# Designing an antibody Fv against ribosomal protein bS6

The target is small ribosomal subunit protein bS6 from Myxococcia: MNLREYETLYILKPDLPDDQVAKLNERLTGVLGREGARILRLDVWGRKKLAYEVRKNPKGLYVHLSYLSQPQVVAEFERNLRVIESVIKYQTIRIADNVDVEERLRRQEAEDRLRAAEEARRAAEGPKVTESISETSEDNPREARSQKTSDSEAGEGRKDEAEFEGRKED

The starting Fv, numbered sequentially along each chain: VH: QVQLKESGPGLVAPSQSLSITCTVSGFSLTAYGTSWIRQPPGKGLEWLGVIWSLGSTAYNSAFLSRLSISKDNSKSQVFLKMNSLQTDDTAIYYCVRDDFFTMDVWGAGTTVTVSS VL: DVLMTQTPLSLPVSLGDQASISCRSSQSLLDFDGISLLEWYLQKPGQSPQLLIYKASNRASGVPDRFSGSGSGTDFTLKINRVEAEDLGLYYCFQNLRTPYTFGGGTKLEIK

Here is the predicted structure of the unmutated complex.
């Protein structure tokens, strides 16, 4: 069976309690699942400053959702986003057409296992403290904004950082 | 036809662990959450916890340290584990389909008796 | 935790009577979208609970229109217009706004 791959970024009111965020995400992923979509991954990216206020909110809680579906499911999903007051903005992009569902799901599961194994390794090691070889003063919080593991390069801002420009449609 | 069926041990000794399997049919665990509810003999209903469609969980704080809910989507099974059972954990245990707003379809329940 | 208080604990009726059950929560049950996350369940003798009402006033599929729910925020009522024999049993209110989700203590609807 072949579907299309989509990503939806939606922004929630920043003051939503975590348990309401969890329930809202369940409501939304449930809409997709009941319409025949297959969820790849849901990530809560966190509260970020918006480029401009949206519905009087200078910040928003960003949620990124990746899924496989037919195009008409996206329309129904976005209808649900439009009517939820706590969703202040959303945007959907199509990533790929004609996706082999089972192969894509297997790939996602492999990626998820790899991520979980890496997290388990880091938790088992405990915090890495490079106390005796630090060349930078520790009276200053580490400026090197915690690069990802293997490539510790102090990066630019992420290309998707705060550059959400979609609008909630009426 | 939507169904949930609990399968548990029946009798458990105090201090031991409880494991109950909920087998579902007629719906996907990737589209619905599953809640666990118990009812001690002659008493009311008590919510234990939920596992949502993507695997996140929430637990009743009274049981947080001794409850674990997990699932296997491919087998259509949800698992409840409860450690350190005492006699007041004797109850009927239900698994229930949860669609965010409602717990709309209940299993028949399985009775667990904690007795030495 | 949200405390759910039901009254009365026991409600004896004759068939055909109107019955009214009250549920009060210790905190507002309104979510950020203004929906009261309050449900009513019936447990008939020897059976699992069944959903009657969700979002305070919506009847679940297959529930007769003699059942109605009302209220918002902290005060809720379930009414049964004309009680029938199959309505007898235990009634529970339930909130699912804030974890831990909590039931009321129950109301037994029984024949006088």
């Amino acid at each position: 069976m072949n579907l299309r791959e989509y990503e939806t970024l939606y922004i929630l009111k920043p003051d939503l309690p975590d348990d309401q965020v969890a329930k809202l995400n369940e409501r939304l992923t449930g809409v997709l699942g009941r319409e025949g979509a297959r969820i790849l991954r849901l990530d809560v990216w966190g509260r970020k400053k918006l480029a401009y206020e949206v519905r009087k909110n200078p910040k928003g809680l960003y949620v990124h959702l990746s899924y496989l579906s037919q195009p008409q499911v996206v329309a129904e999903f976005e209808r649900n986003l439009r009517v939820i007051e706590s969703v202040i903005k959303y945007q959907t992009i199509r990533i790929a057409d004609n996706v082999d569902v089972e192969e894509r799901l297997r790939r996602q599961e492999a990626e998820d296992r790899l991520r979980a194994a890496e997290e388990a390794r880091r938790a088992a090691e405990g915090p890495k403290v490079t106390e005796s070889i630090s060349e930078t003063s520790e009276d200053n919080p580490r400026e090197a904004r915690s690069q990802k593991t293997s490539d510790s390069e102090a990066g630019e801002g992420r290309k998707d950082e705060a550059e959400f420009e979609g609008r909630k449609e009426d | 036809q939507v169904q949930l069926k609990e399968s548990g041990p029946g009798l458990v000794a105090p201090s031991q662990s409880l494991s109950i399997t909920c087998t579902v049919s007629g719906f996907s665990l990737t589209a619905y959450g599953t809640s666990w509810i118990r009812q001690p003999p002659g008493k009311g209903l008590e919510w234990l916890g939920v596992i949502w469609s993507l695997g996140s969980t929430a637990y009743n704080s009274a049981f947080l340290s001794r409850l674990s809910i997990s699932k296997d989507n491919s087998k259509s099974q949800v698992f409840l584990k409860m450690n350190s059972l005492q006699t007041d954990d004797t109850a009927i245990y239900y698994c229930v389909r949860d669609d965010f707003f409602t717990m709309d379809v209940w299993g028949a329940g399985t009775t667990v008796t904690v007795s030495s | 935790d949200v405390l759910m208080t039901q009254t009365p604990l026991s409600l004896p009726v004759s068939l055909g009577d109107q019955a009214s059950i009250s549920c009060r929560s210790s905190q507002s049950l309104l979510d950020f979208d203004g929906i009261s996350l309050l449900e009513w369940y019936l447990q008939k003798p020897g059976q699992s609970p069944q959903l009657l009402i969700y979002k305070a006033s919506n009847r679940a599929s297959g529930v007769p229109d003699r059942f109605s729910g009302s209220g918002s925020g902290t005060d809720f009522t379930l009414k049964i217009n004309r009680v029938e024999a199959e309505d007898l049993g235990l009634y529970y209110c339930f909130q699912n706004l804030r974890t831990p989700y909590t039931f009321g203590g129950g109301t037994k609807l029984e024949i006088k």

All structures and outcomes here are computed rather than measured, and real binding may differ.

## Around target Glu26 and Arg34

Problem 1. Should I expect VH Tyr32 to Phe, VH Gly33 to Lys and VL Phe32 to Val to leave predicted binding intact, or change it?

Solution. Change it, for the worse. VH Phe32 keeps the contact with target Arg34 and adds target Gly33. VH Lys33 forms a salt bridge with target Glu26 but brings its positive charge near target Lys23. The smaller VL Val32 holds on to target Leu16 and Gln20 while giving up Asp15 and Pro17. The Fv repositions, gaining contacts along target Arg38, Ile39 and Arg41, but VH Ser53 stops hydrogen bonding to target Glu26. No single change can be blamed.

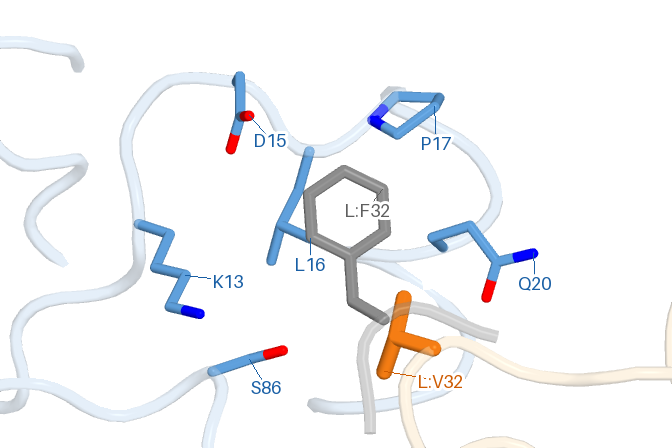
VL Phe32 to Val near target Asp15, Leu16, Pro17 and Gln20, with the old side chain gray, the new one orange and target residues blue. In every panel, a dashed line is a polar contact in that particular model; some don't hold up in repeat predictions, and the text doesn't count them.

Problem 2. Predicted gain, loss or no change from VH Trp52 to Asn with VL Thr99 to Tyr?

Solution. Essentially no change. VH Asn52 touches target Glu26, as the tryptophan did, and adds a hydrogen bond. VL Tyr99 keeps the backbone hydrogen bond to target Asp19 and also leans against it. Nearby, VH Ser53 loses its backbone bond to target Glu26, so gains and losses may cancel. The starting design stays.

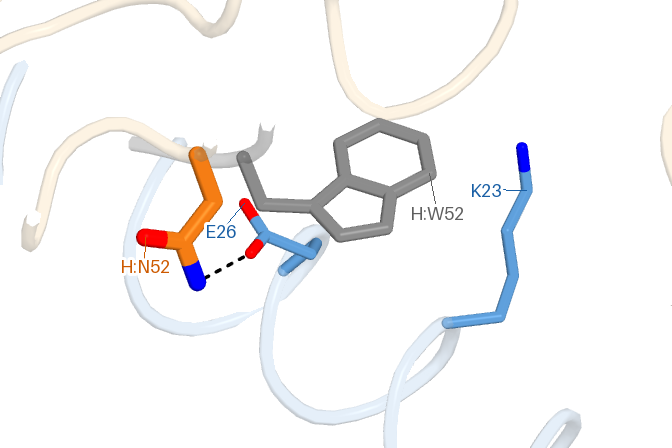
VH Trp52 to Asn, with target Lys23 and Glu26.

Problem 3. What happens to predicted affinity when VH Gly33 to Leu, VH Phe101 to Tyr and VL Asp31 to Ser are introduced?

Solution. It falls sharply, and the Fv can no longer be placed reliably. Beforehand, VH Gly33 grazes target Glu26, VH Phe101 rests on target Arg27, and VL Asp31 brushes target Gln20. Both trials that give VH Gly33 a side chain fare badly, which could mean space is tight, but neither isolates that change.

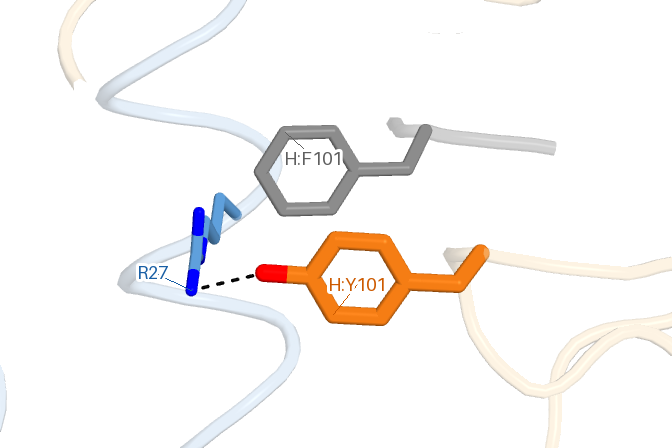
VH Phe101 to Tyr, with target Arg27.

Problem 4. Is it true that VH Ala31 to His would leave predicted binding unaffected?

Solution. No, it would drop. The alanine's backbone hydrogen bonds to target Arg34, whereas the histidine loses that bond and lies against target Gly33. VH Leu54 also leaves target Thr29, and VL Leu97 leaves target Gln20. A bulky ring probably keeps this loop from approaching the helix closely enough.

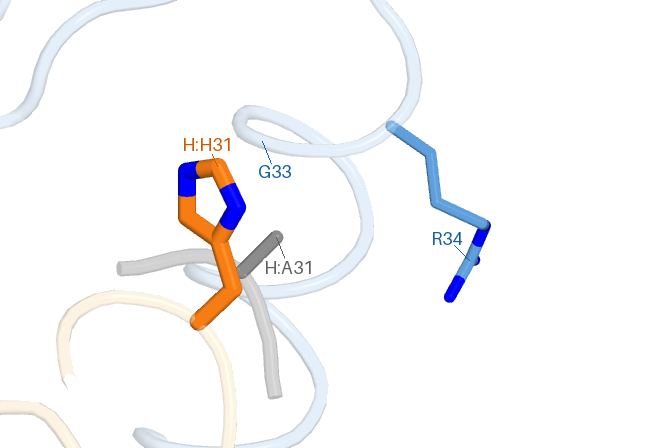
VH Ala31 to His, with target Gly33 and Arg34.

## Around target Gln20, Lys23 and Ser86

Problem 5. Evaluate VL Asn96 to Asp: is the predicted binder better, worse or equivalent?

Solution. Better. The asparagine's backbone already hydrogen bonds to target Lys23. Aspartate, nearly identical in shape but negatively charged, keeps that bond and adds a salt bridge to the lysine. This likely outweighs the lost contact between VH Leu54 and target Thr29. VL Asp96 is carried forward in the best design so far.

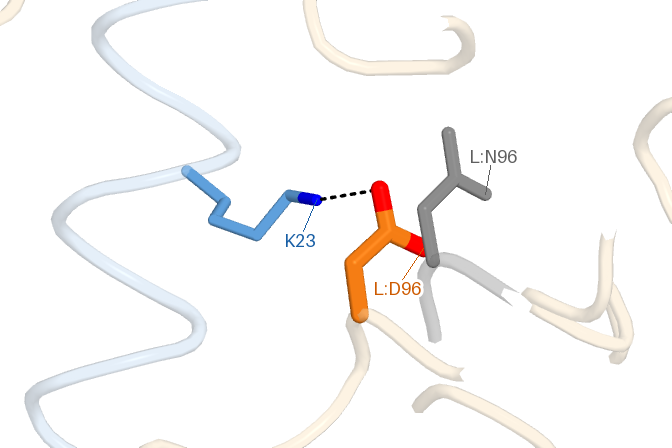
VL Asn96 to Asp, with target Lys23.

Problem 6. Should I expect VL Asp33 to Thr to preserve modelled binding, or alter it?

Solution. Alter it, much for the worse, leaving no trustworthy model of the complex. The aspartate nestles against target Ile84 and Glu85, hydrogen bonding to the backbone of Glu85 and Ser86 and to the Ser86 side chain. Its closeness to the like-charged target Glu85 looks unfavorable, but a carboxylate is a good acceptor for backbone NH groups. Neutral, branched threonine probably cannot reproduce that arrangement.

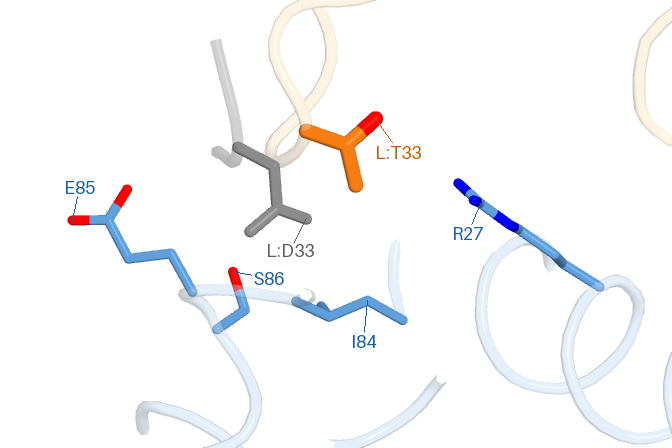
VL Asp33 to Thr, with target Arg27, Ile84, Glu85 and Ser86.

Problem 7. Is a gain, a loss or no change expected from VH Tyr32 to Glu with VL Thr99 to Asn?

Solution. A large loss. The tyrosine lies against target Arg34, but the glutamate forms no salt bridge there and only grazes target Glu26. VL Asn99 loses the backbone hydrogen bond to target Asp19. The Fv moves, and although VH Trp52 finds target Ala22 and Lys23, VH Ala31 loses its bond to target Arg34. Both ends of the contact along the helix seem to loosen, and either change could be responsible.

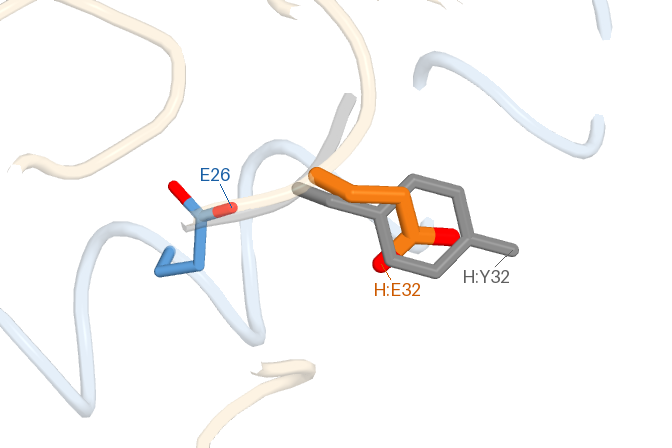
VH Tyr32 to Glu near target Glu26, with the old binder laid onto the new pose.

Problem 8. How does computed affinity respond to VL Leu97 to Arg?

Solution. It falls. Leucine's side chain sits against target Gln20, while arginine engages that residue through a backbone hydrogen bond and finds no salt bridge. VL Thr99 and Tyr101 gain contacts with target Asp19, but VH Ala31 detaches from target Arg34 and VH Phe100 from target Lys23. A long, charged side chain here seems to unsettle distant parts of the interface.

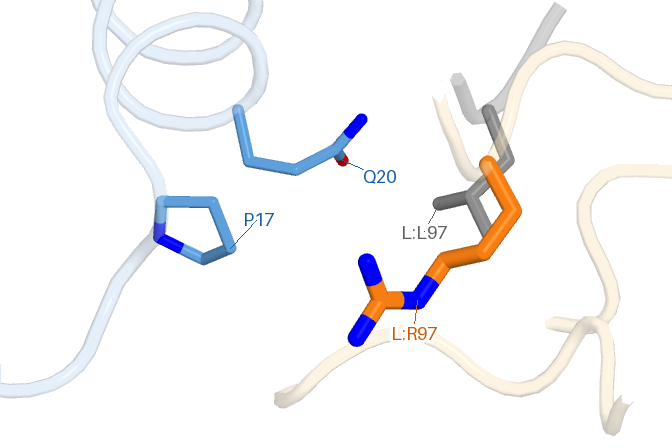
VL Leu97 to Arg, with target Pro17 and Gln20.

Problem 9. Would VH Phe101 to Tyr with VL Asp33 to Glu leave predicted binding as it is?

Solution. No, it would drop. VH Tyr101 hardly meets target Arg27, on which the phenylalanine rested. VL Glu33 makes a salt bridge with that arginine but abandons the hydrogen bonds to target Glu85 and Ser86. The two changes cannot be separated, though the threonine trial also suggests that this target loop suits aspartate's particular reach and charge.

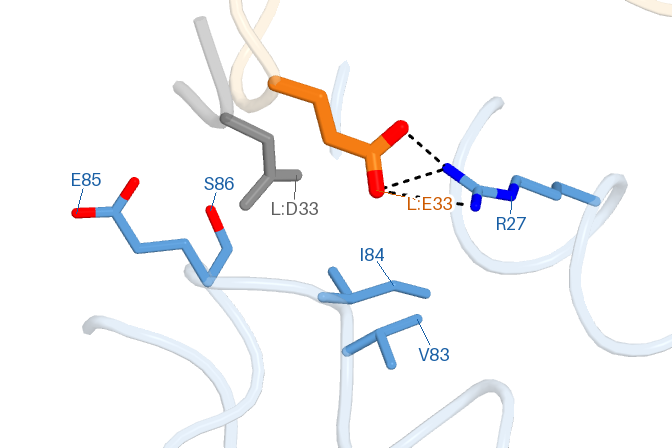
VL Asp33 to Glu, with target Arg27, Ile84, Glu85 and Ser86.

Problem 10. Evaluate VL Phe32 to Lys: better, worse or equivalent in the prediction?

Solution. Far worse, with no dependable placement of the Fv. The phenylalanine covers target Asp15, Leu16, Pro17 and Gln20, and its backbone hydrogen bonds to Gln20. Target Asp15 might seem to invite a positive charge, but the leucine and proline are nonpolar. A flexible, charged lysine is probably a poor substitute for a broad ring on that surface.

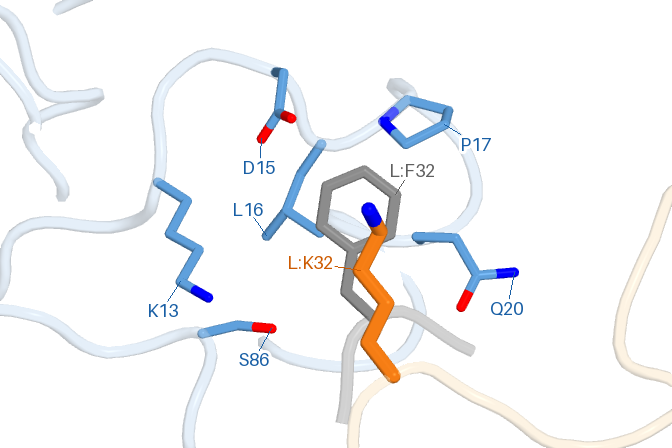
VL Phe32 to Lys, with target Lys13, Asp15, Leu16, Pro17 and Gln20.

## Around target Thr29, Gly33 and Arg38

Problem 11. Should I expect VH Ala31 to Gly to leave computed binding intact, or change it?

Solution. Change it, for the better. Glycine gives up alanine's contact with target Gly33 but retains the backbone hydrogen bond to target Arg34. The Fv settles differently: VH Leu54 regains target Thr29, and VH Ser56 replaces VH Ser53 in bonding to target Glu26. Together with the histidine result, this suggests that the position works through its backbone and benefits from minimal bulk. VH Gly31 is kept.

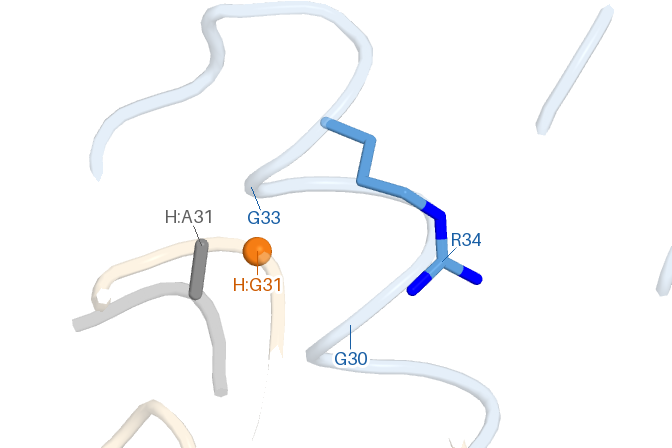
VH Ala31 to Gly, with target Gly30, Gly33 and Arg34.

Problem 12. Predicted gain, loss or no change from VH Ser53 to Thr with VL Leu97 to Ile?

Solution. Gain. VH Thr53 preserves the serine's hydrogen bond to target Thr29. VL Ile97 only brushes target Gln20 and Lys23, where leucine sat against Gln20, and VL Phe32 loses its backbone bond to target Gln20. The contacts do not explain the improvement. Both new side chains branch near the backbone and might steady their loops. Both are carried forward.

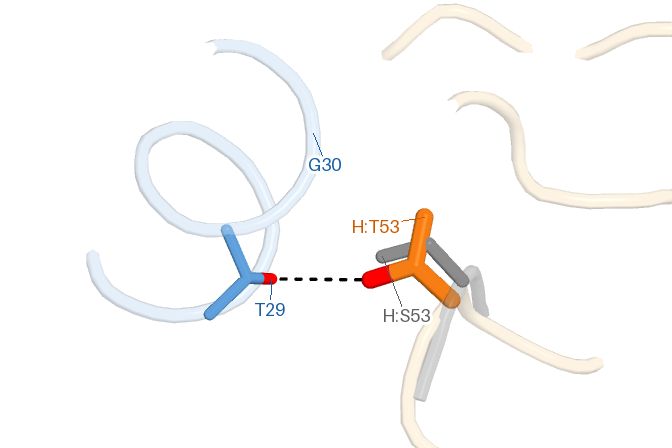
VH Ser53 to Thr, with target Thr29 and Gly30.

Problem 13. What happens to modelled affinity with VH Thr30 to Phe, VH Leu54 to Val and VH Phe100 to Gly?

Solution. It rises. The threonine scarcely reached target Thr29 and Gly33, whereas VH Phe30 lies against target Arg38. VH Val54 keeps leucine's contacts with target Thr29 and Ile39. VH Gly100 trades a ring resting on target Lys23 and Arg27 for backbone hydrogen bonds to both.

The backbones of VH Gly33 and Thr53 now bond to target Glu26, although VH Ser56 releases it and VL Asp96 loses its backbone bond to target Lys23. Less bulk may let the loops hug the helix, but the credit belongs to the set. All three changes join the best design so far.

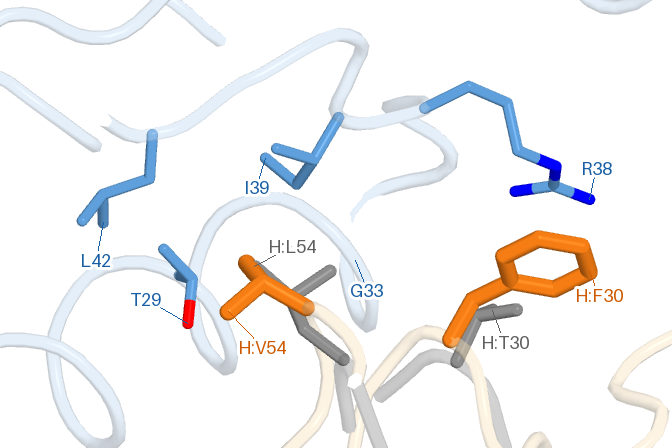
VH Leu54 to Val and VH Thr30 to Phe, with target Thr29, Gly33, Arg38, Ile39 and Leu42.

## Around target Leu16 and Arg27

Problem 14. Is it true that VL Phe32 to Tyr would leave predicted binding unaffected?

Solution. Yes, essentially. Tyrosine keeps the contact with target Leu16 and the backbone hydrogen bond to target Gln20. It leans on target Gln20 in place of Asp15 and Pro17. Unlike valine or lysine, it preserves the aromatic ring, which is probably what this patch needs. Phenylalanine stays.

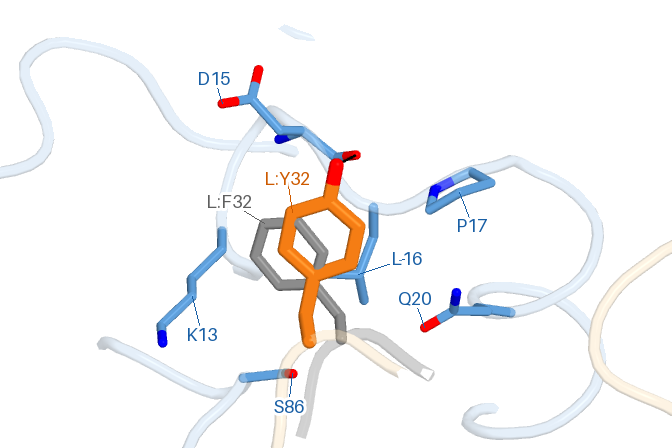
VL Phe32 to Tyr, with target Asp15, Leu16, Pro17 and Gln20.

Problem 15. Evaluate VH Phe101 to Trp: is the modelled binder better, worse or equivalent?

Solution. Equivalent. Both rings rest on target Arg27, whose flat charged group and hydrocarbon stem suit such contact. The larger ring finds no new partner, which may be why it adds nothing. The change is not kept.

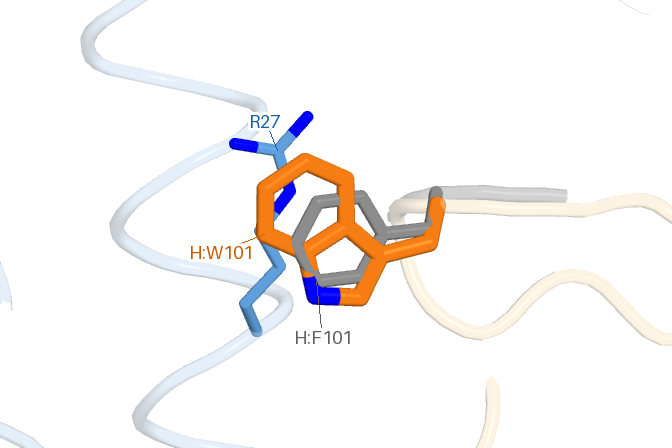
VH Phe101 to Trp, with target Arg27.

Problem 16. Should I expect VH Phe101 to Ile with VL Arg98 to Gln to maintain predicted binding, or change it?

Solution. Maintain it, roughly. VH Ile101 still contacts target Arg27, suggesting that a ring is not essential there. VL Gln98, like the arginine, only skims target Asp19. VH Gly100 loses its bond to target Arg27 and VL Ile97 draws away from target Gln20, at little apparent cost. Neither change is kept.

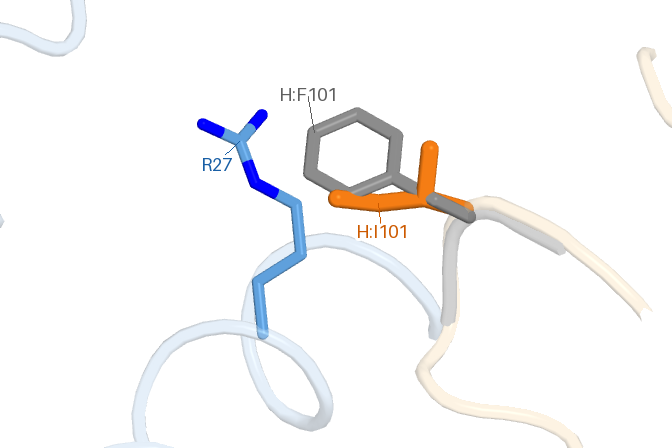
VH Phe101 to Ile, with target Arg27.

## The whole interface

The best design overall comes from trial 13. It carries VH Phe30, Gly31, Thr53, Val54 and Gly100, with VL Asp96 and Ile97. It is predicted to bind far better than the starting design, and its interface is modelled with confidence.

Its sequence: VH: QVQLKESGPGLVAPSQSLSITCTVSGFSLFGYGTSWIRQPPGKGLEWLGVIWTVGSTAYNSAFLSRLSISKDNSKSQVFLKMNSLQTDDTAIYYCVRDDGFTMDVWGAGTTVTVSS VL: DVLMTQTPLSLPVSLGDQASISCRSSQSLLDFDGISLLEWYLQKPGQSPQLLIYKASNRASGVPDRFSGSGSGTDFTLKINRVEAEDLGLYYCFQDIRTPYTFGGGTKLEIK

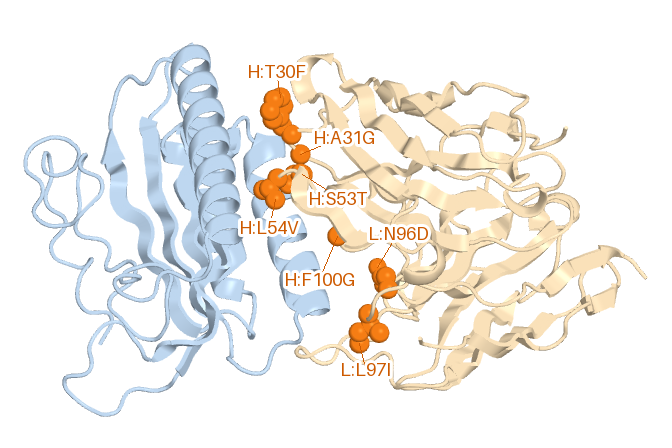
The final complex, with the target pale blue, the binder pale orange and side chains that differ from the start as orange spheres.

Along the target's helix, the predictions favor close backbone contact: VH Gly31 at target Arg34, VH Gly33 at target Glu26, and VH Gly100 at target Lys23 and Arg27. Only the first of these glycines is tested alone. Target Lys23 suits an acidic partner, VL Asp96, while VH Thr53 and VL Thr99 supply hydrogen bonds to target Glu26 and Asp19 respectively. The loop at target Ser86 appears to need aspartate at VL position 33.

Around these polar contacts, the predictions favor an aromatic ring at VL position 32 over target Leu16, and nonpolar side chains at VL position 97 beside target Gln20 and VH position 101 beside target Arg27. VH Tyr32 rests on target Arg34, and VH Phe30 and Val54 extend the interface to target Arg38 and Ile39.

The predictions argue against bulk at VH position 31 and, less certainly, 33, against positive charges at VL positions 32 and 97, and against trading an established set of hydrogen bonds for a new salt bridge.